Side-chain changes in a minibinder against a Death-on-curing family protein

A surface that mixes nonpolar side chains with acidic and basic ones poses a chemical problem: a binder must cover the former without stripping the latter of water and leaving them unpaired. The largely helical site examined here, on a Death-on-curing family protein from Campylobacterales, was such a surface.

Target sequence: MKYIELSEAIAIHEKIIEKTGGLSGYNETQIGYLASALEHIKNDDYYPTITDKITHLIFSCVKFHPFADGNKRTSIFLGMHFLDLDGKYNDKFAEVMEDIVVGVADDSITKDDLNQILQNFIDKNISNK

Starting minibinder, 63 residues: MDENFSPAVRALFALLEIGADEYRRTGGRFTSDDLVRLFRAKRPDLGFKDLKSVANFVVRALQ

This is the structural model for those sequences.
């Protein structure tokens, strides 16, 4: 399985801000939480499935605010990137996830809720494989 | 510059670039159907299985 490097995550964020607006850059301390999340999802004992891995990644990016702005948008692009690396990407992902990441940010969607939503999305969208 | 991004992310950034240019040109007065048409014209080398869904997302992201 291929994983996202922190430098790729930062580059994705920079490009998002360039095109959609907002404050560029990241908080030096909080970017460390994203770096840790990217490393921890490599451990199959704690994150055995792609759903578990992408849940932690998206949740961490939204909740830990590693970037000055655009954390929700960045979490969606990172999710897309991660799914596409594993051949599980579907073009409906970004549209489905828009309201979901808002709910993660305002605590109306828990990490367990996010996990279930992502599992359902992945199961529904790989039926033809 | 985008060499390490997955194909889907690279394609989405290409769509986003086209959308951002059109947003500036029209003052935001364009639709996801307009974006679909422009993308197919400008980047026939790239594709999405459901371009309309991705274009909807891009149009909203620019607003």
């Amino acid at each position: 399985m291929k994983y996202i490097e922190l430098s790729e995550a930062i580059a994705i964020h920079e490009k998002i801000i360039e095109k959609t607006g907002g404050l560029s850059g990241y908080n030096e301390t909080q970017i460390g939480y994203l770096a840790s999340a990217l490393e921890h999802i490599k451990n199959d004992d704690y994150y055995p499935t792609i759903t578990d891995k992408i849940t932690h990644l998206i949740f961490s990016c939204v909740k830990f605010h590693p970037f000055a702005d655009g954390n929700k948008r960045t979490s969606i692009f990172l999710g897309m990137h991660f799914l596409d690396l594993d051949g599980k990407y579907n073009d409906k992902f970004a549209e489905v996830m828009e309201d979901i990441v808002v709910g993660v940010a305002d605590d109306s969607i828990t990490k367990d809720d996010l996990n279930q939503i992502l599992q359902n999305f992945i199961d529904k969208n790989i039926s033809n494989k | 510059m985008d060499e390490n991004f997955s194909p889907a992310v690279r394609a989405l950034f290409a769509l986003l670039e086209i959308g951002a240019d059109e947003y500036r040109r029209t003052g935001g007065r364009f639709t996801s159907d307009d974006l679909v048409r422009l993308f197919r014209a400008k980047r026939p080398d790239l594709g999405f299985k459901d371009l309309k869904s991705v274009a909807n997302f891009v149009v909203r992201a620019l607003q």

All structures and outcomes were computed, and none was tested experimentally. Each step mutated the running best. Below, binder residues are spelled out (alanine 8), and three-letter names (Asp84) denote target residues.

1. Alanine 8, which lay against Asp84 and Tyr89 in the binder's first helix, was mutated to asparagine. The resulting binder was predicted to outperform the starting design and became the running best. Asparagine kept a backbone hydrogen bond to Asp84 and added a side-chain one, probably securing this end of the helix. Elsewhere, alanine 61 gained contact with Arg73.

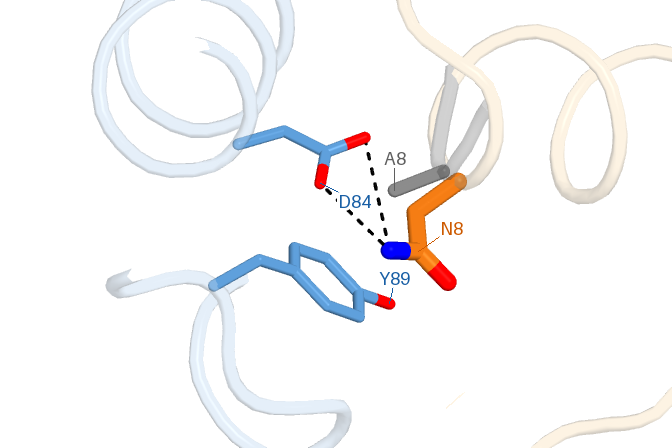
Alanine 8 to asparagine, with the old side chain gray, the new one orange, and target residues Asp84 and Tyr89 blue. These views use one predicted model apiece and draw its polar contacts as dashes; a bond that most other predictions lack is treated as absent in the text.

2. Phenylalanine 5 to leucine, lysine 49 to arginine and valine 59 to isoleucine came together. Phenylalanine had touched Ala11 and Ile12, lysine had a backbone hydrogen bond to Asp91, and valine had no lasting contact. The predicted binding outlook was positive, and all three were carried forward. Leucine touched only Ile12, arginine kept the bond, and isoleucine stayed off the target. No single mutation could be credited.

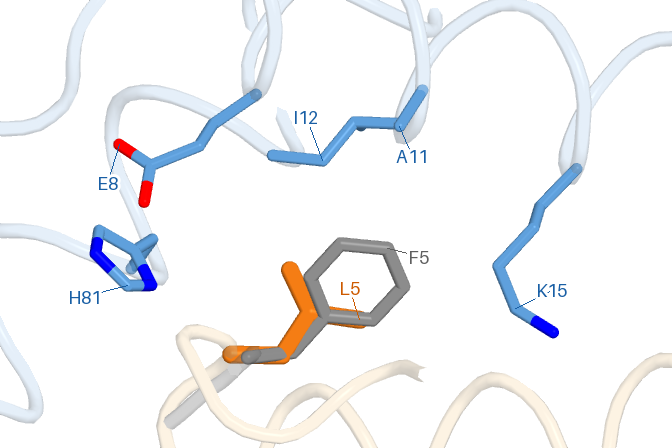
Phenylalanine 5 to leucine, near Ala11, Ile12 and His81.

3. Serine 53, in the third helix, touched Lys92 and hydrogen-bonded to Glu95 and the Asp91 backbone. With lysine introduced there, binding was predicted to weaken greatly. Lysine formed a salt bridge with Glu95 but lost the bond to Asp91, suggesting that a short hydroxyl side chain fitted better than a long, charged one.

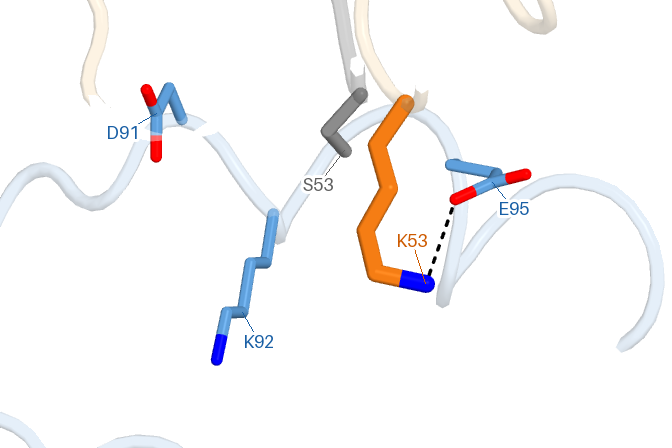
Serine 53 to lysine, with Asp91, Lys92 and Glu95.

4. Valine 9, seated against Phe77, Met80 and His81, was mutated to leucine. The modeled complex suggested looser binding. Leucine kept those partners and reached Ile12, but serine 6 lost its packing against His81 and Leu85, so the extra bulk may have displaced the adjoining loop.

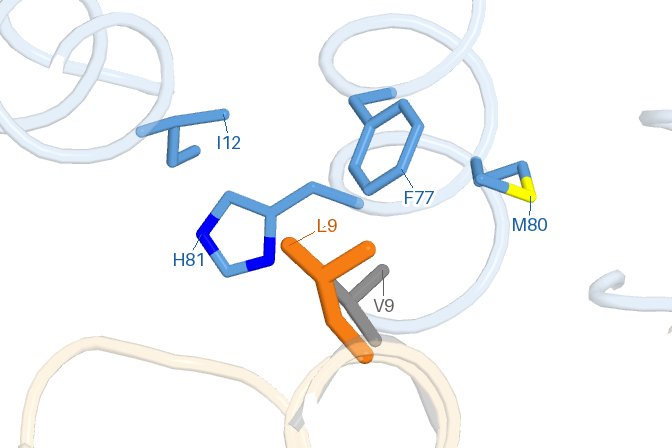
Valine 9 to leucine, among Ile12, Phe77, Met80 and His81.

5. This step combined leucine 12 to methionine, phenylalanine 13 to glutamate and valine 54 to asparagine. Leucine had touched Phe77 and Met80; phenylalanine, Lys15, Ile16, Lys19 and Phe77; and valine, Asp91. The computation suggested much poorer binding. Methionine kept leucine's partners, and asparagine hydrogen-bonded to Tyr89 and Asp91. Glutamate retained only Lys15, and its salt bridge probably could not replace the ring's broad packing.

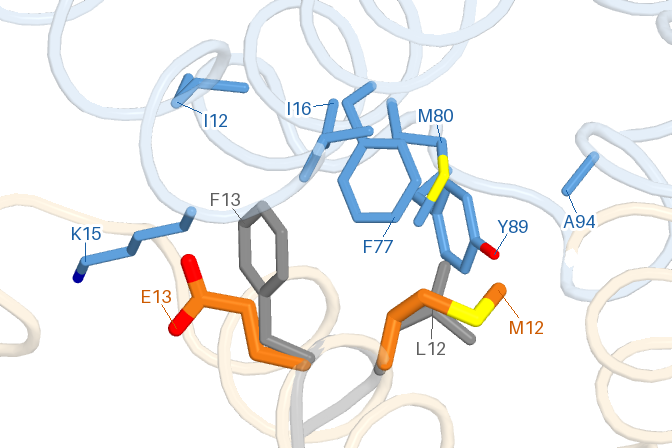
Phenylalanine 13 to glutamate and leucine 12 to methionine, with Lys15, Ile16, Phe77 and Met80.

6. Leucine 12 (against Phe77 and Met80) was mutated to valine, leucine 16 (against Lys19 and Thr20) to isoleucine, and aspartate 50 (against Asp91, salt-bridged to Lys92) to valine. On this prediction, binding would be far weaker. The binder could not be placed reliably, leaving its contacts unknown. Beta-branched residues in a helix and the lost charge were both plausible causes.

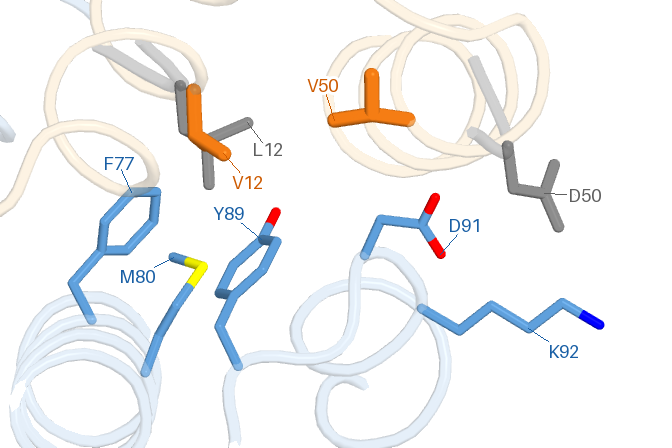
Aspartate 50 to valine and leucine 12 to valine, with Phe77, Met80, Asp91 and Lys92.

7. Leucine 12 to methionine was combined with alanine 41 to aspartate and alanine 61 to serine. Leucine had touched Phe77 and Met80, and alanine 61 Arg73, while alanine 41 lay off the interface. This binder outperformed the running best in the prediction and replaced it. Methionine kept both partners, serine kept a backbone hydrogen bond to Arg73, and aspartate found no partner. These contacts did not explain the gain.

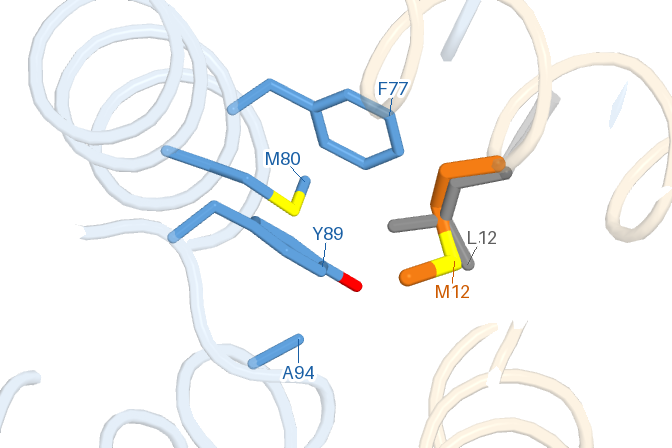
Leucine 12 to methionine, with Phe77, Met80, Tyr89 and Ala94.

8. Arginine 43, a loop residue without a persistent target contact, was mutated to methionine. The computed binding outlook was negative. Methionine also stayed off the target, while asparagine 4 lost its hydrogen bond to Glu8, so the effect was presumably indirect.

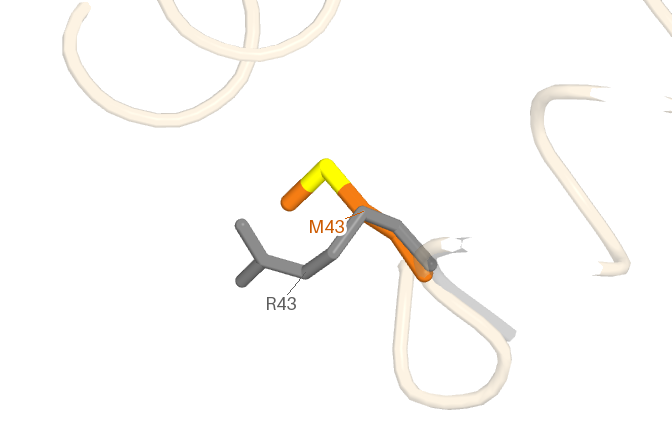
Arginine 43 to methionine, with no target residue close enough to draw.

9. Leucine 5 (against Ile12) was mutated to phenylalanine, proline 7 (grazing Asp84) to alanine, and leucine 62 (against Thr20) to arginine. With these introduced, binding was expected to weaken. Phenylalanine regained Ala11 and alanine still grazed Asp84, but arginine left Thr20. That loss, or a less rigid helix start without proline, may have contributed.

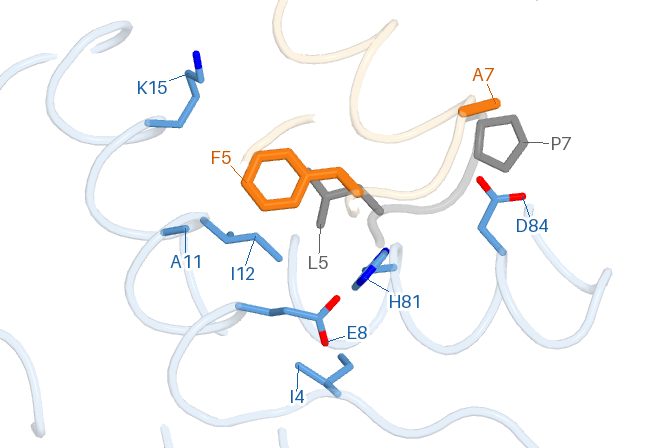
Leucine 5 to phenylalanine and proline 7 to alanine, with Ala11, Ile12 and Asp84.

10. Glutamate 3, which had no regular partner on the target, was mutated to aspartate. The modeled complex suggested essentially unchanged binding, and the mutation was not kept. Aspartate likewise found no partner, consistent with one exposed acid replacing another.

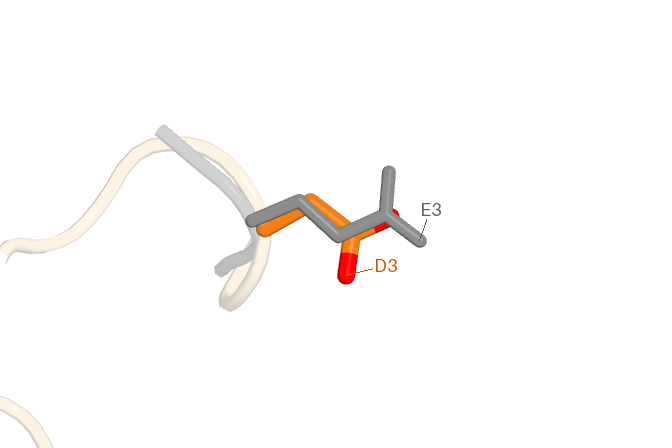
Glutamate 3 to aspartate, with no target residue nearby.

11. Asparagine 8 to glutamine, phenylalanine 13 to leucine and arginine 49 to lysine came together. Asparagine had engaged Asp84 and Tyr89; phenylalanine, Lys15, Ile16, Lys19 and Phe77; and arginine, Asp91. The computation suggested poorer binding. Lysine kept the backbone bond, but glutamine lost the side-chain bond to Asp84, and leucine missed Ile16 and Lys19. Either loss could have mattered.

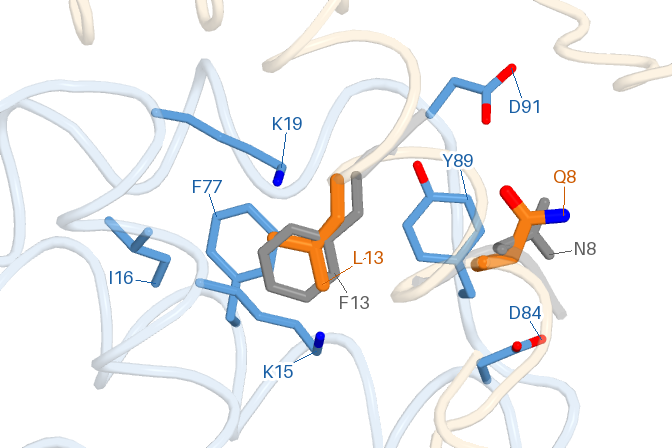
Phenylalanine 13 to leucine and asparagine 8 to glutamine, with Ile16, Lys19, Phe77 and Asp84.

12. Serine 61, whose backbone hydrogen-bonded to Arg73, was mutated to tyrosine. On this prediction, binding would be much weaker. Tyrosine kept the bond and added packing against Thr20, Arg73 and Phe77, yet the binder's N-terminal loop lost some contacts. The large ring may have shifted how the binder sat.

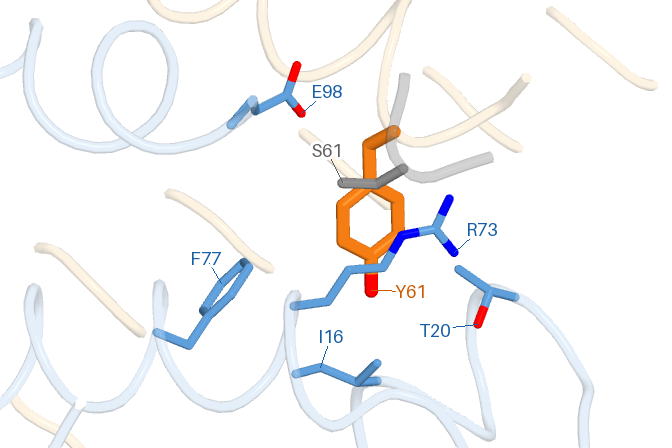
Serine 61 to tyrosine, with Thr20, Arg73 and Phe77.

13. Leucine 5 (against Ile12) was mutated to phenylalanine, asparagine 8 (bonded to Asp84) to serine, and arginine 49 (backbone-bonded to Asp91) to lysine. This binder was predicted to underperform the running best. All three positions kept their contacts and phenylalanine added Ala11, leaving no clear local explanation, although asparagine 4 parted from Glu8.

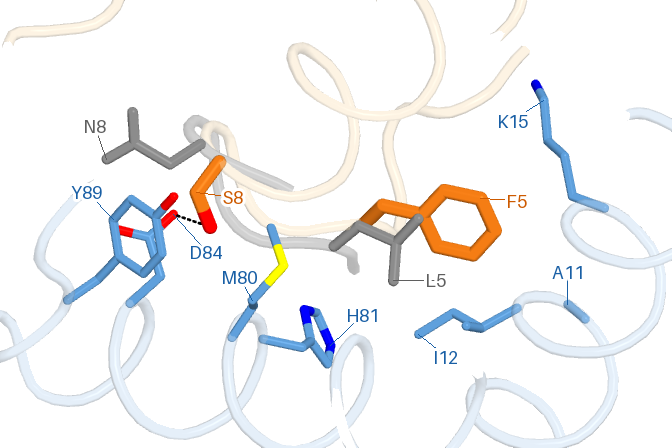
Asparagine 8 to serine and leucine 5 to phenylalanine, with Ala11, Ile12, Asp84 and Tyr89.

14. Asparagine 8 to aspartate was combined with aspartate 45 to serine and arginine 49 to lysine. Asparagine had bonded to Asp84 and arginine to Asp91, while aspartate 45 had no stable partner. The predicted outlook was strongly negative. Aspartate 8 and lysine 49 both reached Lys129, and serine stayed off the target. However, the new carboxylate sat near Asp84 and Asp91, probably trading a hydrogen bond for repulsion.

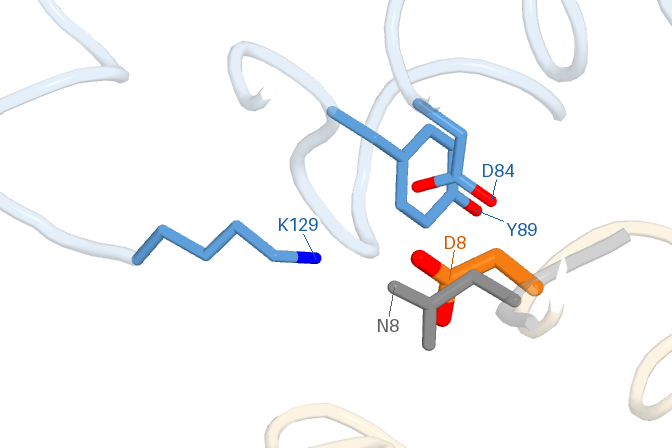
Asparagine 8 to aspartate, with Asp84, Tyr89 and Lys129.

15. Methionine 12 (against Phe77 and Met80) was mutated to glutamate, phenylalanine 48 (against Tyr89 and Asp91) to valine, and phenylalanine 57 (against Ile76, Phe77, Ala94 and Glu98) to valine. With these introduced, binding was predicted to weaken sharply. No dependable arrangement of the complex emerged. Removing two rings and placing a charge against nonpolar residues probably dismantled the interface's core.

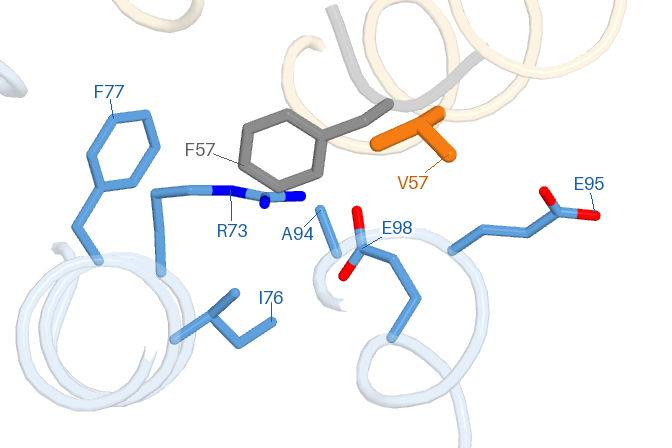
Phenylalanine 57 to valine, with Ile76, Phe77, Ala94 and Glu98.

16. Alanine 14, in the first helix but off the interface, was mutated to glutamate. The modeled complex suggested about the same binding, and the running best stood. Glutamate made no lasting contact either, and presumably faced solvent.

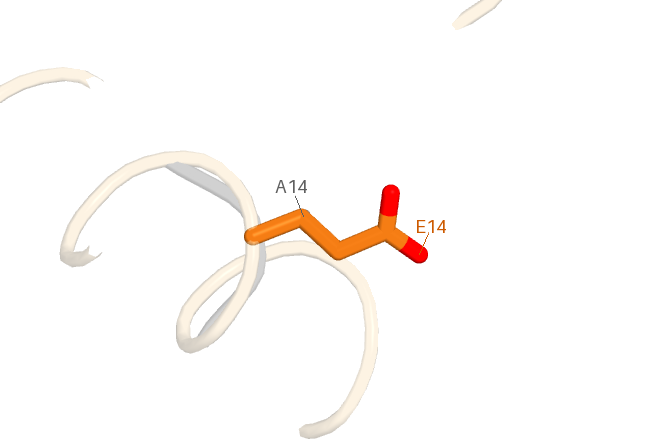
Alanine 14 to glutamate, with no target residue in drawing range.

17. Serine 61, backbone-bonded to Arg73, was mutated to aspartate. The computation suggested poorer binding. Aspartate formed a salt bridge with Arg73 but lost the backbone bond and approached Glu98, whose like charge may have outweighed the new pairing.

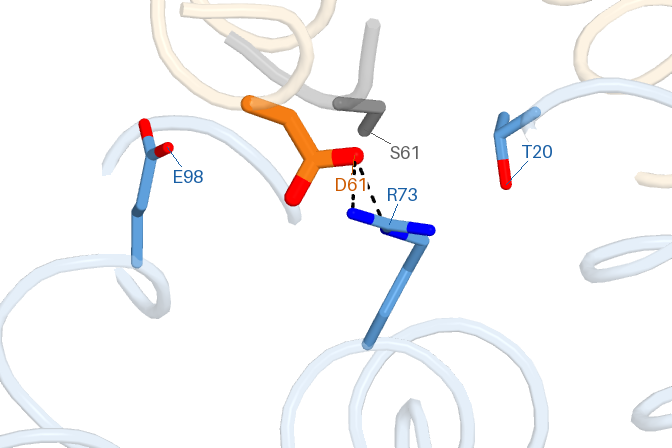
Serine 61 to aspartate, with Thr20, Arg73 and Glu98.

18. Leucine 16 (against Lys19 and Thr20) was mutated to phenylalanine, alanine 20 (brushing Lys19) to glutamine, and arginine 60 (salt-bridged to Glu98 and Asp99) to lysine. On this prediction, binding would be far weaker. Phenylalanine added Phe77, and glutamine bonded to the Glu18 and Lys19 backbones, but lysine held neither salt bridge. Losing arginine's forked guanidinium was a likely cause, though crowding at position 16 remained possible.

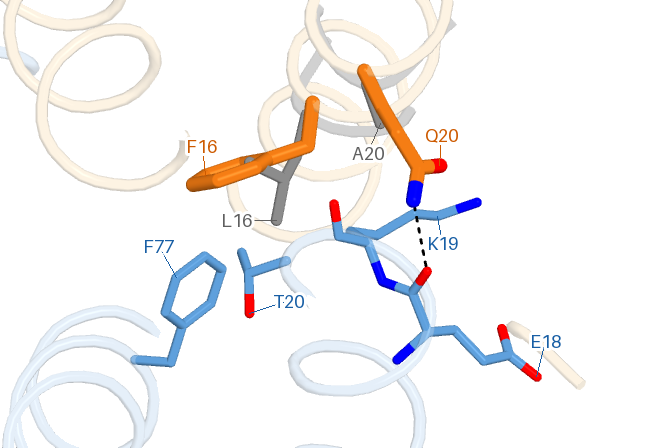
Leucine 16 to phenylalanine and alanine 20 to glutamine, with Glu18, Lys19, Thr20 and Phe77.

The best design overall carried the mutations of steps 1, 2 and 7. It was predicted to bind far better than the start, with a confidently modeled interface.

Final sequence: MDENLSPNVRAMFALLEIGADEYRRTGGRFTSDDLVRLFRDKRPDLGFRDLKSVANFVIRSLQ

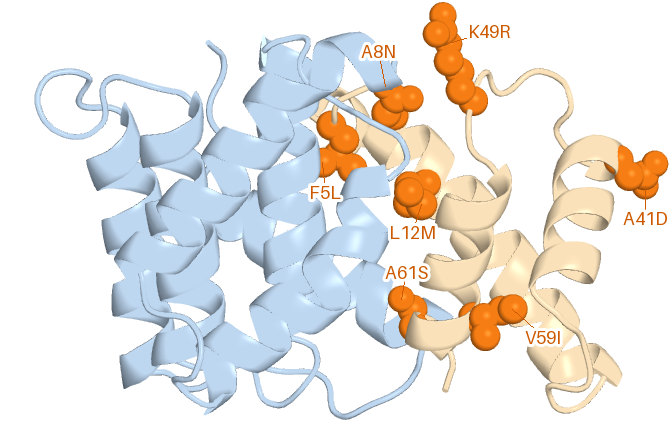
The final complex, with the target pale blue, the binder pale orange, and side chains that differ from the start as orange spheres.

The predictions favored a nonpolar core over Ile16, Ile76, Phe77 and Met80, built from compact valine 9, flexible methionine 12 and aromatic phenylalanines 13 and 57, flanked by leucine 16 and phenylalanine 48. Around it, they favored well-matched polar groups: neutral asparagine 8 at Asp84, aspartate 50 at Lys92, small serine 53 at Glu95, and arginine 60 at Glu98 and Asp99. Position 61 fared best when small and uncharged. Of these preferences, only those at positions 8, 9, 53 and 61 were probed by single mutations.

The predictions argued against acids in the core or beside the target's carboxylates, and against added bulk at positions 9, 53 and 61, even when it brought extra packing or a new salt bridge.